# Mutations in a nanobody against a bacterial NTF2 fold protein

The nanobody covered a patch of helix, strand and loop on a bacterial NTF2 fold domain-containing protein. This surface mixed arginines and small polar residues with prolines and a tryptophan.

Target sequence: MNLSHREPSLFSKTAWAVVFALLFSSVAIAEHSYTPPQGFVPDERTAISVAEAILTPIYGSNKIRSERPFKAMLKGDVWVVSGSLPRGWGGGVAVIELRKDDGRVLRVSHGK

Starting nanobody: EVQLVESGGGLVQAGGSLRLSCVASGIISGGETAAWYRQPPGNERDWVATIYDDDTDYADSVKGRFTVSRDNAKNTLYLQMNSLEPEDTATYYCWDYDAKIWGQGTLVTVSS

Structure prediction before any mutation:
Amino acid sequence: MNLSHREPSLFSKTAWAVVFALLFSSVAIAEHSYTPPQGFVPDERTAISVAEAILTPIYGSNKIRSERPFKAMLKGDVWVVSGSLPRGWGGGVAVIELRKDDGRVLRVSHGK
Amino acid sequence: EVQLVESGGGLVQAGGSLRLSCVASGIISGGETAAWYRQPPGNERDWVATIYDDDTDYADSVKGRFTVSRDNAKNTLYLQMNSLEPEDTATYYCWDYDAKIWGQGTLVTVSS
């Protein structure tokens, strides 16, 4: 009965040290990135600016400017940004949905 | 009741100038955003220019020739039109985004 068991804590300590070192190495590789606490699209003004920048090459500068002012509404973690048209005007407006945290475009549409 | 009344339209030779006025009767609360539109004969109403707070924007076809401005003391929106072309012939309308009303229009005819 000479080789029955070694304390699992010895392997645990060694395993913890290796995992700890690997975690520190991984963190050092990823440390050059910034994530703002309010997300990359923190407010209505930013959401509108991002929306117009994305929509302009899709629908054309004249069309997007003609649908100003754009309005932003936060629904959960998604900015819903839409253009405007005068009363009695036919056709639709540009709409874009942007994720607040990372600015990912979730949907783009134009009703006409 | 708020009403918008356009004036200053008329017949002008190509290369000429006109200044349109849009006078608001009554109080337009928050009236920072207004626009000029035009309807060429037999066509749909087209966007011309928008004024918001401290900024302006123009359709590509009129940029550099037309200037939108306002006088808040007189409740009046202006459109200065220079270097007029026959393609500028239209009925010109003002629109107020806050009051959500149109003016009745003023006819501009540009002869060659």

All structures and effects were computed rather than measured, with each outcome reflecting how a predicted interface was rated. Numbering is sequential along each chain and follows no antibody scheme. Every mutation was in the binder, and each variant was compared with its parent, the best design up to that point.

## A59W/Y97V

A59 in CDR2 became a bulky tryptophan, and Y97 in CDR3 a small, branched valine. The starting design had no reliable pose, so the original contacts were unknown. The pair was predicted to impair binding and was dropped. The variant could not be placed reliably either, and neither mutation could be singled out.

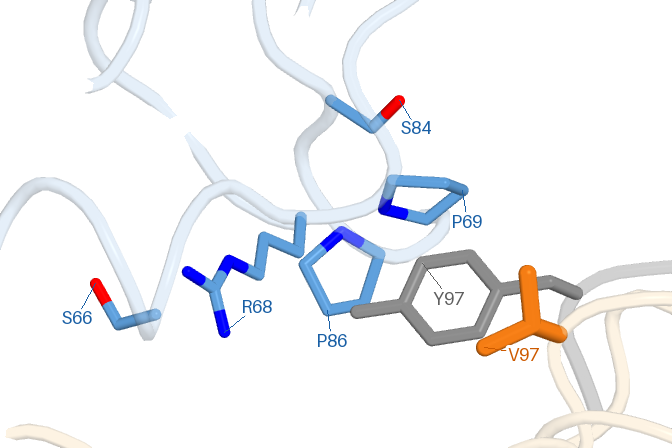
Y97V near target S66, R68, P69, S84 and P86, with the old side chain gray, the new one orange and target residues blue. Here and below, any dashes link polar atoms that lie close in one sampled model; the description keeps to bonds found in a majority of the models.

## Y52D/K100Q

This variant put an acid in place of Y52 in CDR2 and removed the positive charge of K100 in CDR3, neither of which had known partners. Predicted binding was essentially unchanged, and the starting design remained the parent. Making the binder more negative did not settle its pose.

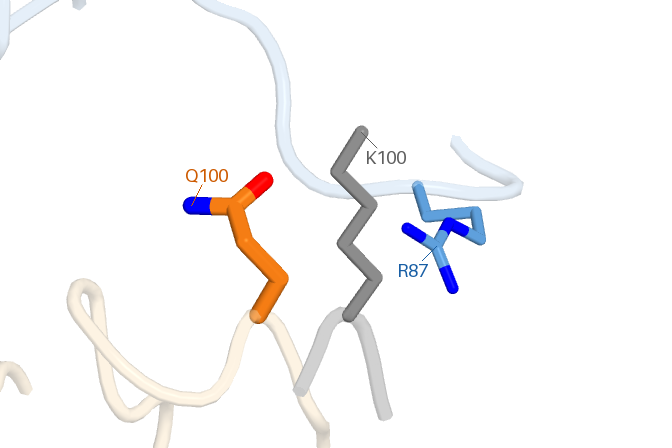
K100Q beside target R87.

## T33M

In CDR1, T33, whose contacts were undefined, gave way to the longer, nonpolar methionine. The mutation was expected to reduce affinity and was not kept. With the pose still uncertain, no contact explained the loss.

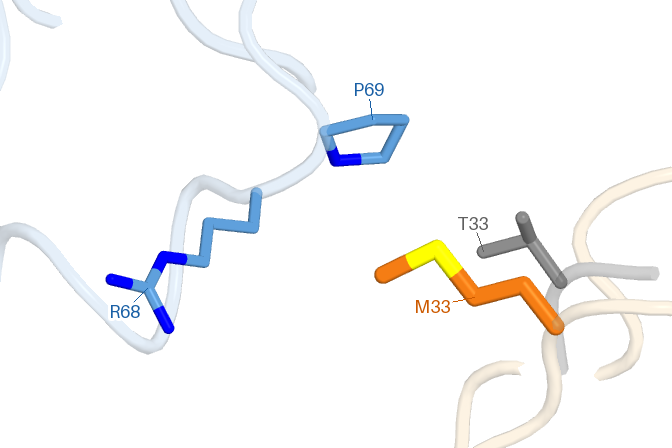
T33M near target R68 and P69.

## Y97K

A flexible, positively charged lysine replaced Y97 in CDR3, which had no assignable contacts. The modelled interface deteriorated, so tyrosine stayed. No dependable pose emerged to distinguish loss of the ring from addition of the charge.

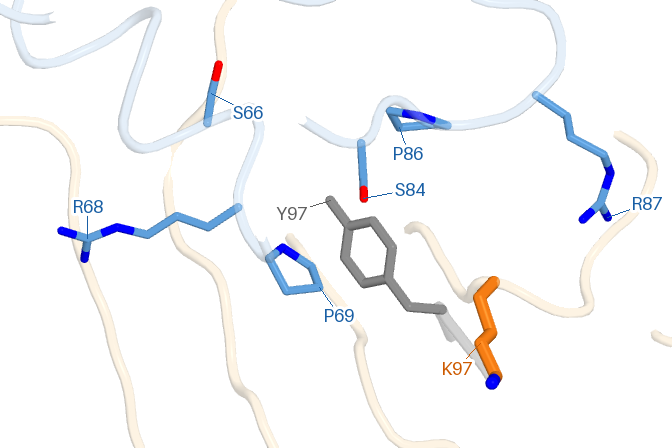
Y97K among target S66, R68, P69, S84, P86 and R87.

## Y97R

The same tyrosine became arginine, which carries its positive charge on a flat group. This was predicted to weaken binding and was discarded. The placement remained uncertain, but the result suggested that a long cation was a poor substitute for the ring.

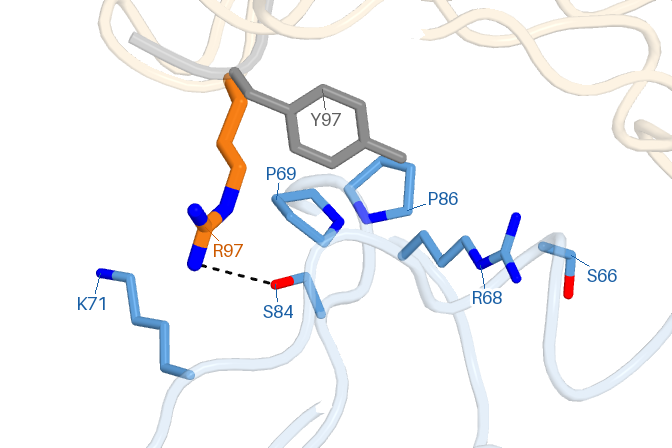
Y97R among target S66, R68, P69, K71, S84 and P86.

## D57N

D57 in CDR2, also without defined partners, became asparagine, a neutral residue of nearly the same shape. The modelled interface improved greatly, and D57N was carried forward.

The binder now had a credible pose, in which N57 lay against target R68 and hydrogen-bonded to it. An amide costs less to remove from water than a carboxylate, which may explain its advantage even beside an arginine.

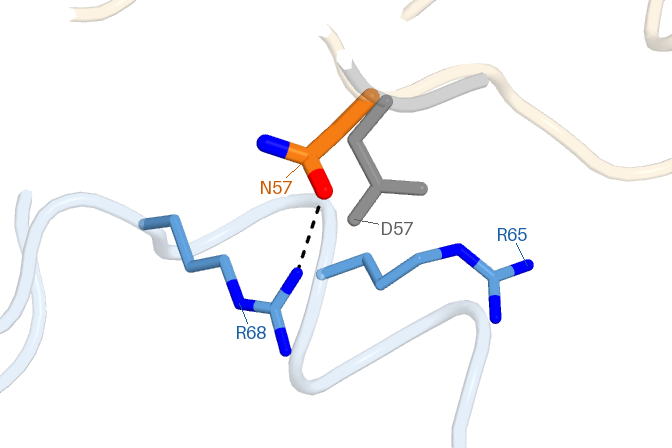
D57N beside target R65 and R68.

## Y97A

In the new parent, Y97 of CDR3 rested on target S84. Trimming it to alanine was predicted to impair binding, and the parent was retained. A97 made no lasting contact with the target. Binder Y52 gained packing against target R68, but this apparently did not make up for the missing ring.

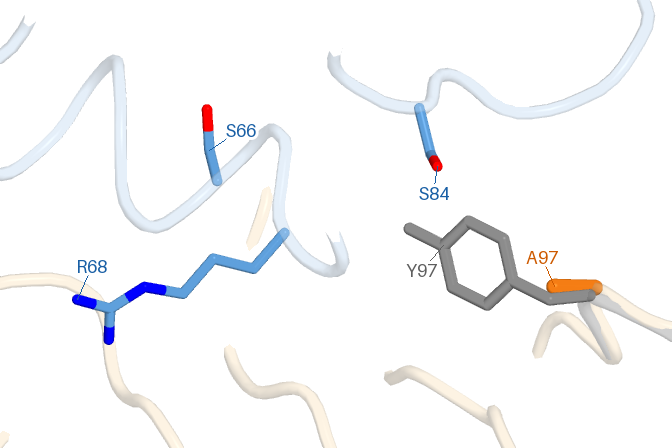
Y97A near target S66, R68 and S84.

## W95H

W95 in CDR3, which lay against target P86 and R87, was exchanged for the smaller, more polar histidine. This was expected to enhance affinity substantially, and D57N/W95H became the parent.

H95 kept both packing partners and added a hydrogen bond to the backbone of target R87. Binder Y97 now also reached target L85 and P86, while binder Y52 met target R68. The smaller ring probably let the surfaces sit closer while satisfying a polar backbone group.

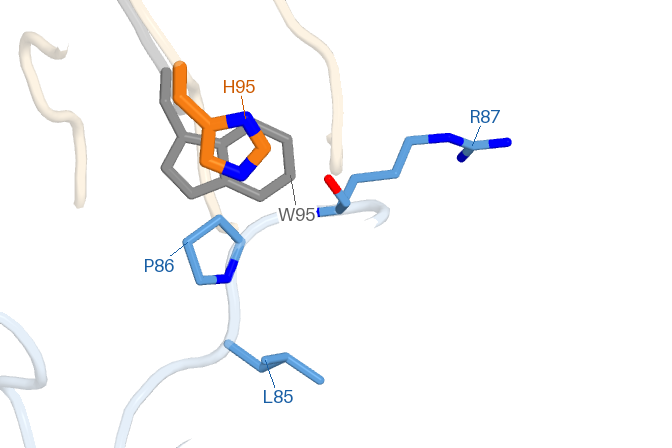
W95H beside target L85, P86 and R87.

## G30N

G30 in CDR1 had no persistent target contact and was changed to asparagine. Binding was predicted to weaken sharply, so glycine was kept. The pose became unreliable, which direct contacts did not explain. The loop may have needed a backbone conformation that glycine adopts more easily.

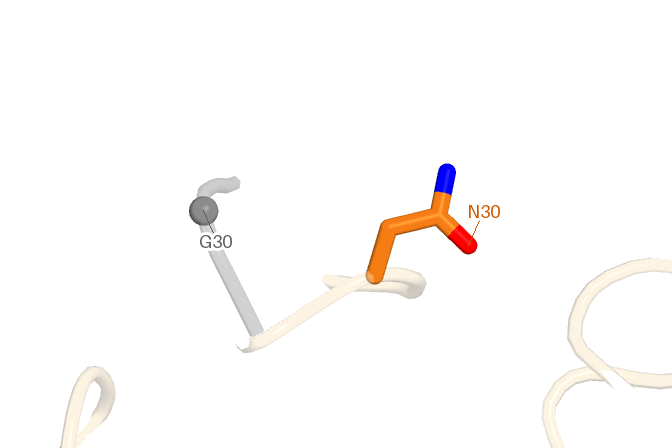
G30N overlaid on the parent's pose, with no target residue close enough to draw.

## Y58M

Methionine replaced Y58 in CDR2, whose backbone hydrogen-bonded to target R65. The modelled interface deteriorated severely, and the variant was set aside without a trustworthy pose. Since methionine offers the same backbone groups, the tyrosine ring may have helped hold this segment in position.

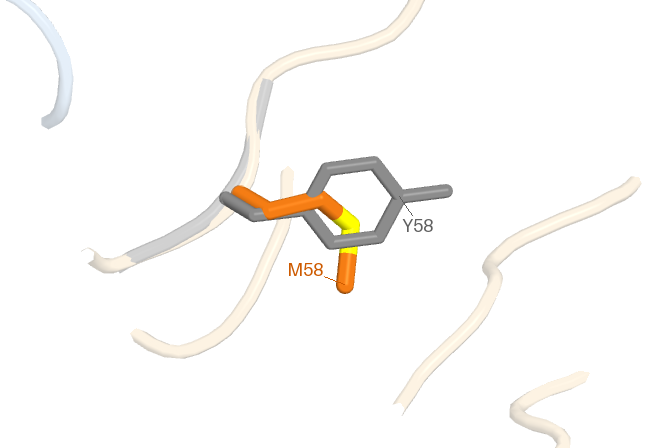
Y58M overlaid on the parent's pose, with no target residue within drawing range.

## A59H/H95N

A59 in CDR2, which only grazed target N62 and R65, became histidine. H95 in CDR3, which contacted target P86 and R87 and bonded to the R87 backbone, became asparagine. Together they were expected to reduce affinity, and neither was kept.

H59 packed against target N62, and binder W102 against target W89, but N95 retained only P86. The hydrogen bonds to target R87 from binder positions 95, 100 and 102 all disappeared. Losing this network was a plausible cause, although the two mutations were not tested separately.

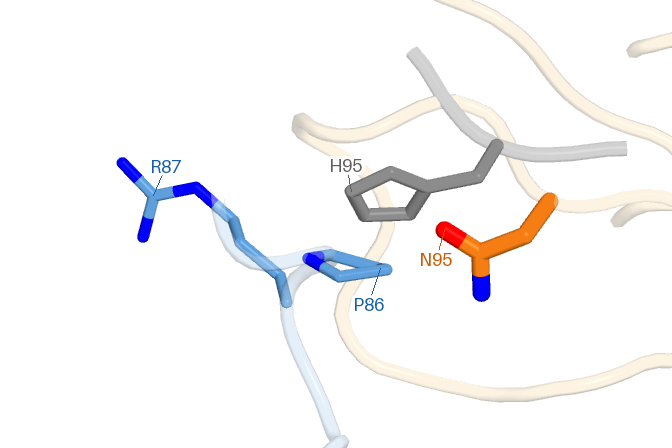
H95N beside target P86 and R87.

## Y52W

Y52 in CDR2 sat against target R68 and P69. Enlarging it to tryptophan was predicted to impair binding severely, and the parent stood. The variant had no dependable placement, perhaps because the double ring did not fit the space that tyrosine occupied.

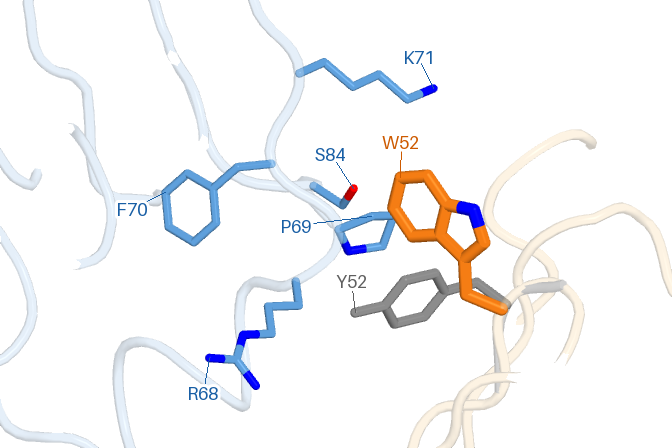
Y52W overlaid on the parent's pose, near target R68, P69, F70, K71 and S84.

## Y52D

The same tyrosine, packed against target R68 and P69, was changed to aspartate. This was expected to reduce affinity greatly and was not adopted. The pose was no longer defined, suggesting that a short acid could not replace the ring's packing. Y52D had appeared harmless alongside K100Q, possibly because that earlier parent had no settled interface to lose.

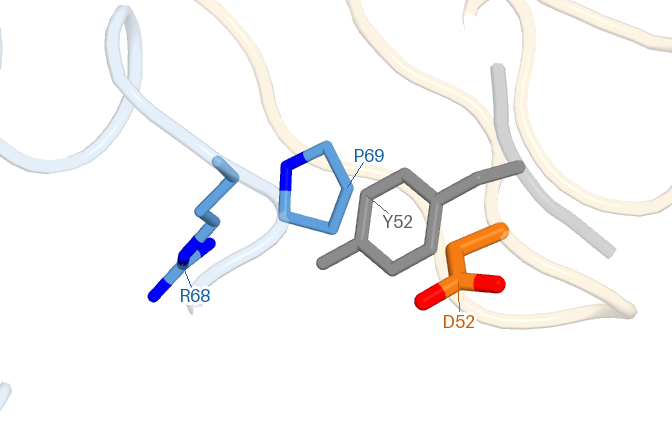
Y52D near target R68 and P69.

## Y97I

Y97 in CDR3, by now spanning target S84, L85 and P86, became isoleucine. The modelled interface deteriorated markedly, and tyrosine was retained. No reliable pose remained. Hydrophobicity alone seemed insufficient, as a branched chain lacks the reach and flat face of the ring.

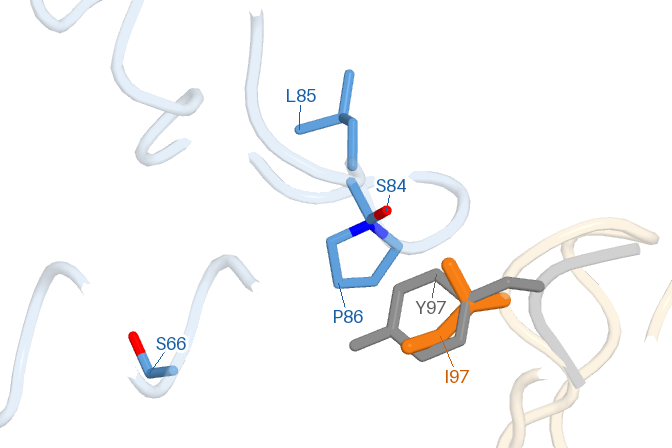
Y97I overlaid on the parent's pose, near target S66, S84, L85 and P86.

## Y97D

Aspartate took the place of Y97 against the same target stretch, S84 to P86. The mutation was predicted to weaken binding greatly and was rejected. The binder could not be placed with confidence. Small, branched, basic and acidic replacements had all fared worse, which pointed to a need for tyrosine's shape.

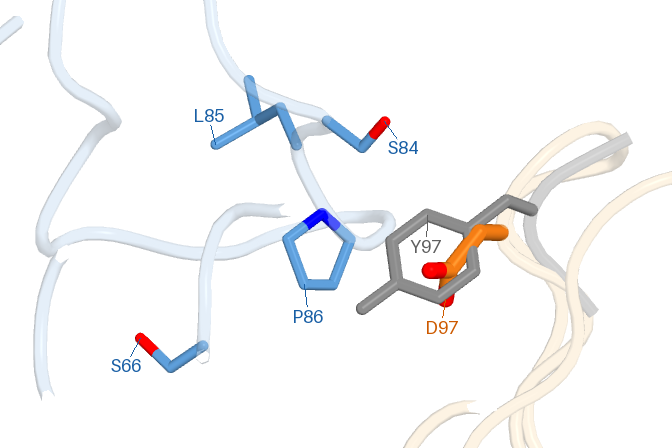
Y97D overlaid on the parent's pose, near target S66, S84, L85 and P86.

## K100D

This mutation reversed the charge of K100 in CDR3, whose backbone hydrogen-bonded to target R87. It was predicted to impair binding heavily, so lysine stayed. The pose became uncertain despite the prospect of pairing an acid with that arginine. Aspartate may have altered the CDR3 conformation that presented the backbone.

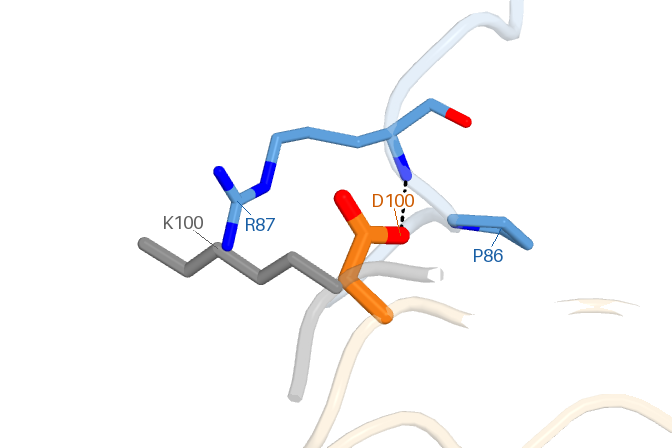
K100D near target P86 and R87.

## Y52V/N57D

In CDR2, valine replaced Y52, which contacted target R68 and P69. N57, which leaned on target R65 and hydrogen-bonded to R68, reverted to aspartate. The modelled interface deteriorated sharply, and the pair was dropped.

D57 packed against R65 and formed salt bridges with both R65 and R68, whereas V52 had no stable target contact. Binder H95 lost its packing against target R87, and binder R45 met target W89. The salt bridges apparently did not offset the lost packing and the cost of burying a charge, though each mutation's share was unresolved.

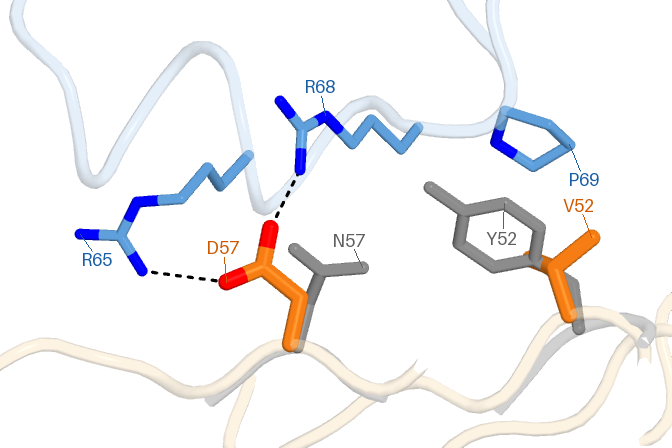
Y52V/N57D near target R65, R68 and P69.

## D55E/N57W

D55 in CDR2, which had no steady partner on the target, was lengthened to glutamate. N57, with its packing against target R65 and hydrogen bond to R68, became tryptophan. The pair was predicted to strengthen binding, and both mutations entered the parent.

W57 spread across target R65, R68 and P69 without the former hydrogen bond, and binder Y52 gave up its contact with R68. E55 did not engage the target. Broad indole packing against the arginines and proline was the likelier source of the gain, but no variant isolated it.

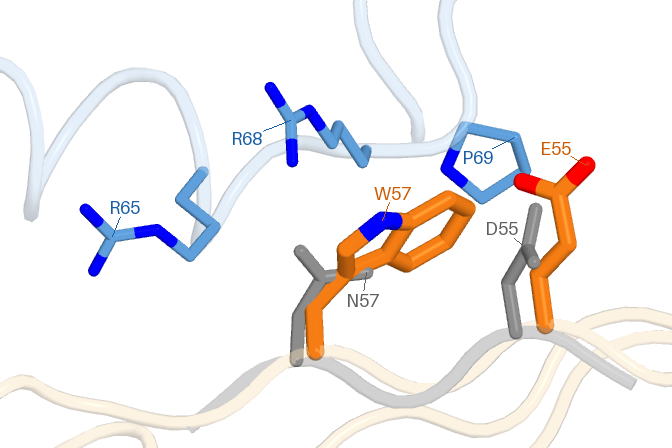
D55E/N57W with target R65, R68 and P69.

## W57F

W57 in CDR2, covering target R65, R68 and P69, was reduced to phenylalanine. Binding was predicted to weaken drastically, leaving the parent in place. The variant lacked a reliable pose, so aromatic character alone seemed inadequate. Phenylalanine offers neither the breadth of tryptophan nor the hydrogen bonding of asparagine.

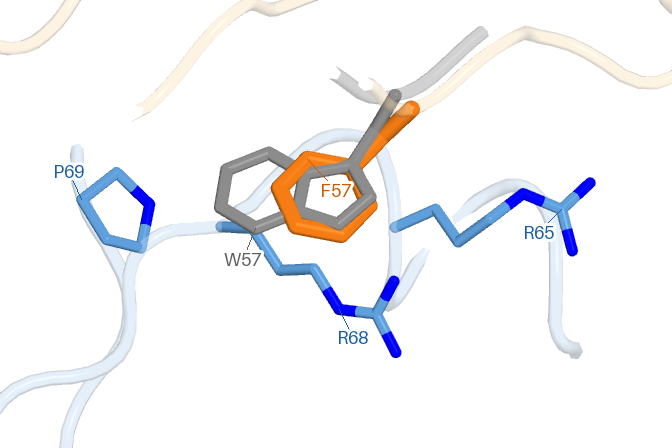
W57F near target R65, R68 and P69.

## D55E/D57W/W95H

The best design overall carried D55E/D57W/W95H relative to the start. It had a confidently modelled interface and was predicted to bind far better than the starting nanobody.

Final sequence: EVQLVESGGGLVQAGGSLRLSCVASGIISGGETAAWYRQPPGNERDWVATIYDDETWYADSVKGRFTVSRDNAKNTLYLQMNSLEPEDTATYYCHDYDAKIWGQGTLVTVSS

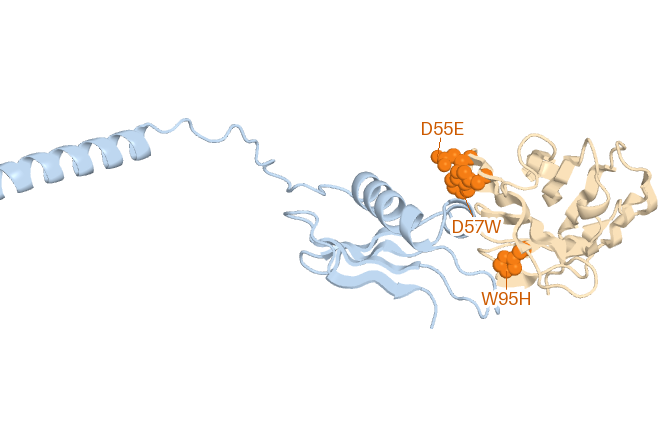
The final complex, with the target pale blue, the binder pale orange and side chains that differ from the start as orange spheres.

The predictions favored a binder that gripped two neighboring areas. On target S84 to W89, they favored a compact, hydrogen-bonding histidine at binder position 95 and tyrosine at 97. Binder K100 and framework W102 packed against target R87, with W102 also bonding to its backbone, while framework Y37 and R45 covered target W89.

On target N62 to P69, they favored a neutral residue at binder position 57, either asparagine or, in the best design, tryptophan accompanied by E55. Binder Y52 and T33 lay against target P69. Target R65 was held by packing from binder W47, a backbone hydrogen bond from Y58 and a salt bridge from D60, although the like charge of binder K63 sat nearby.

The predictions argued against replacing binder G30, Y52, Y58 or Y97, and against phenylalanine at 57. Despite the target's arginines, they also disfavored aspartate at 52, 57, 97 and 100. In these models, the surface was better served by well-fitted rings and neutral hydrogen bonds than by added negative charge.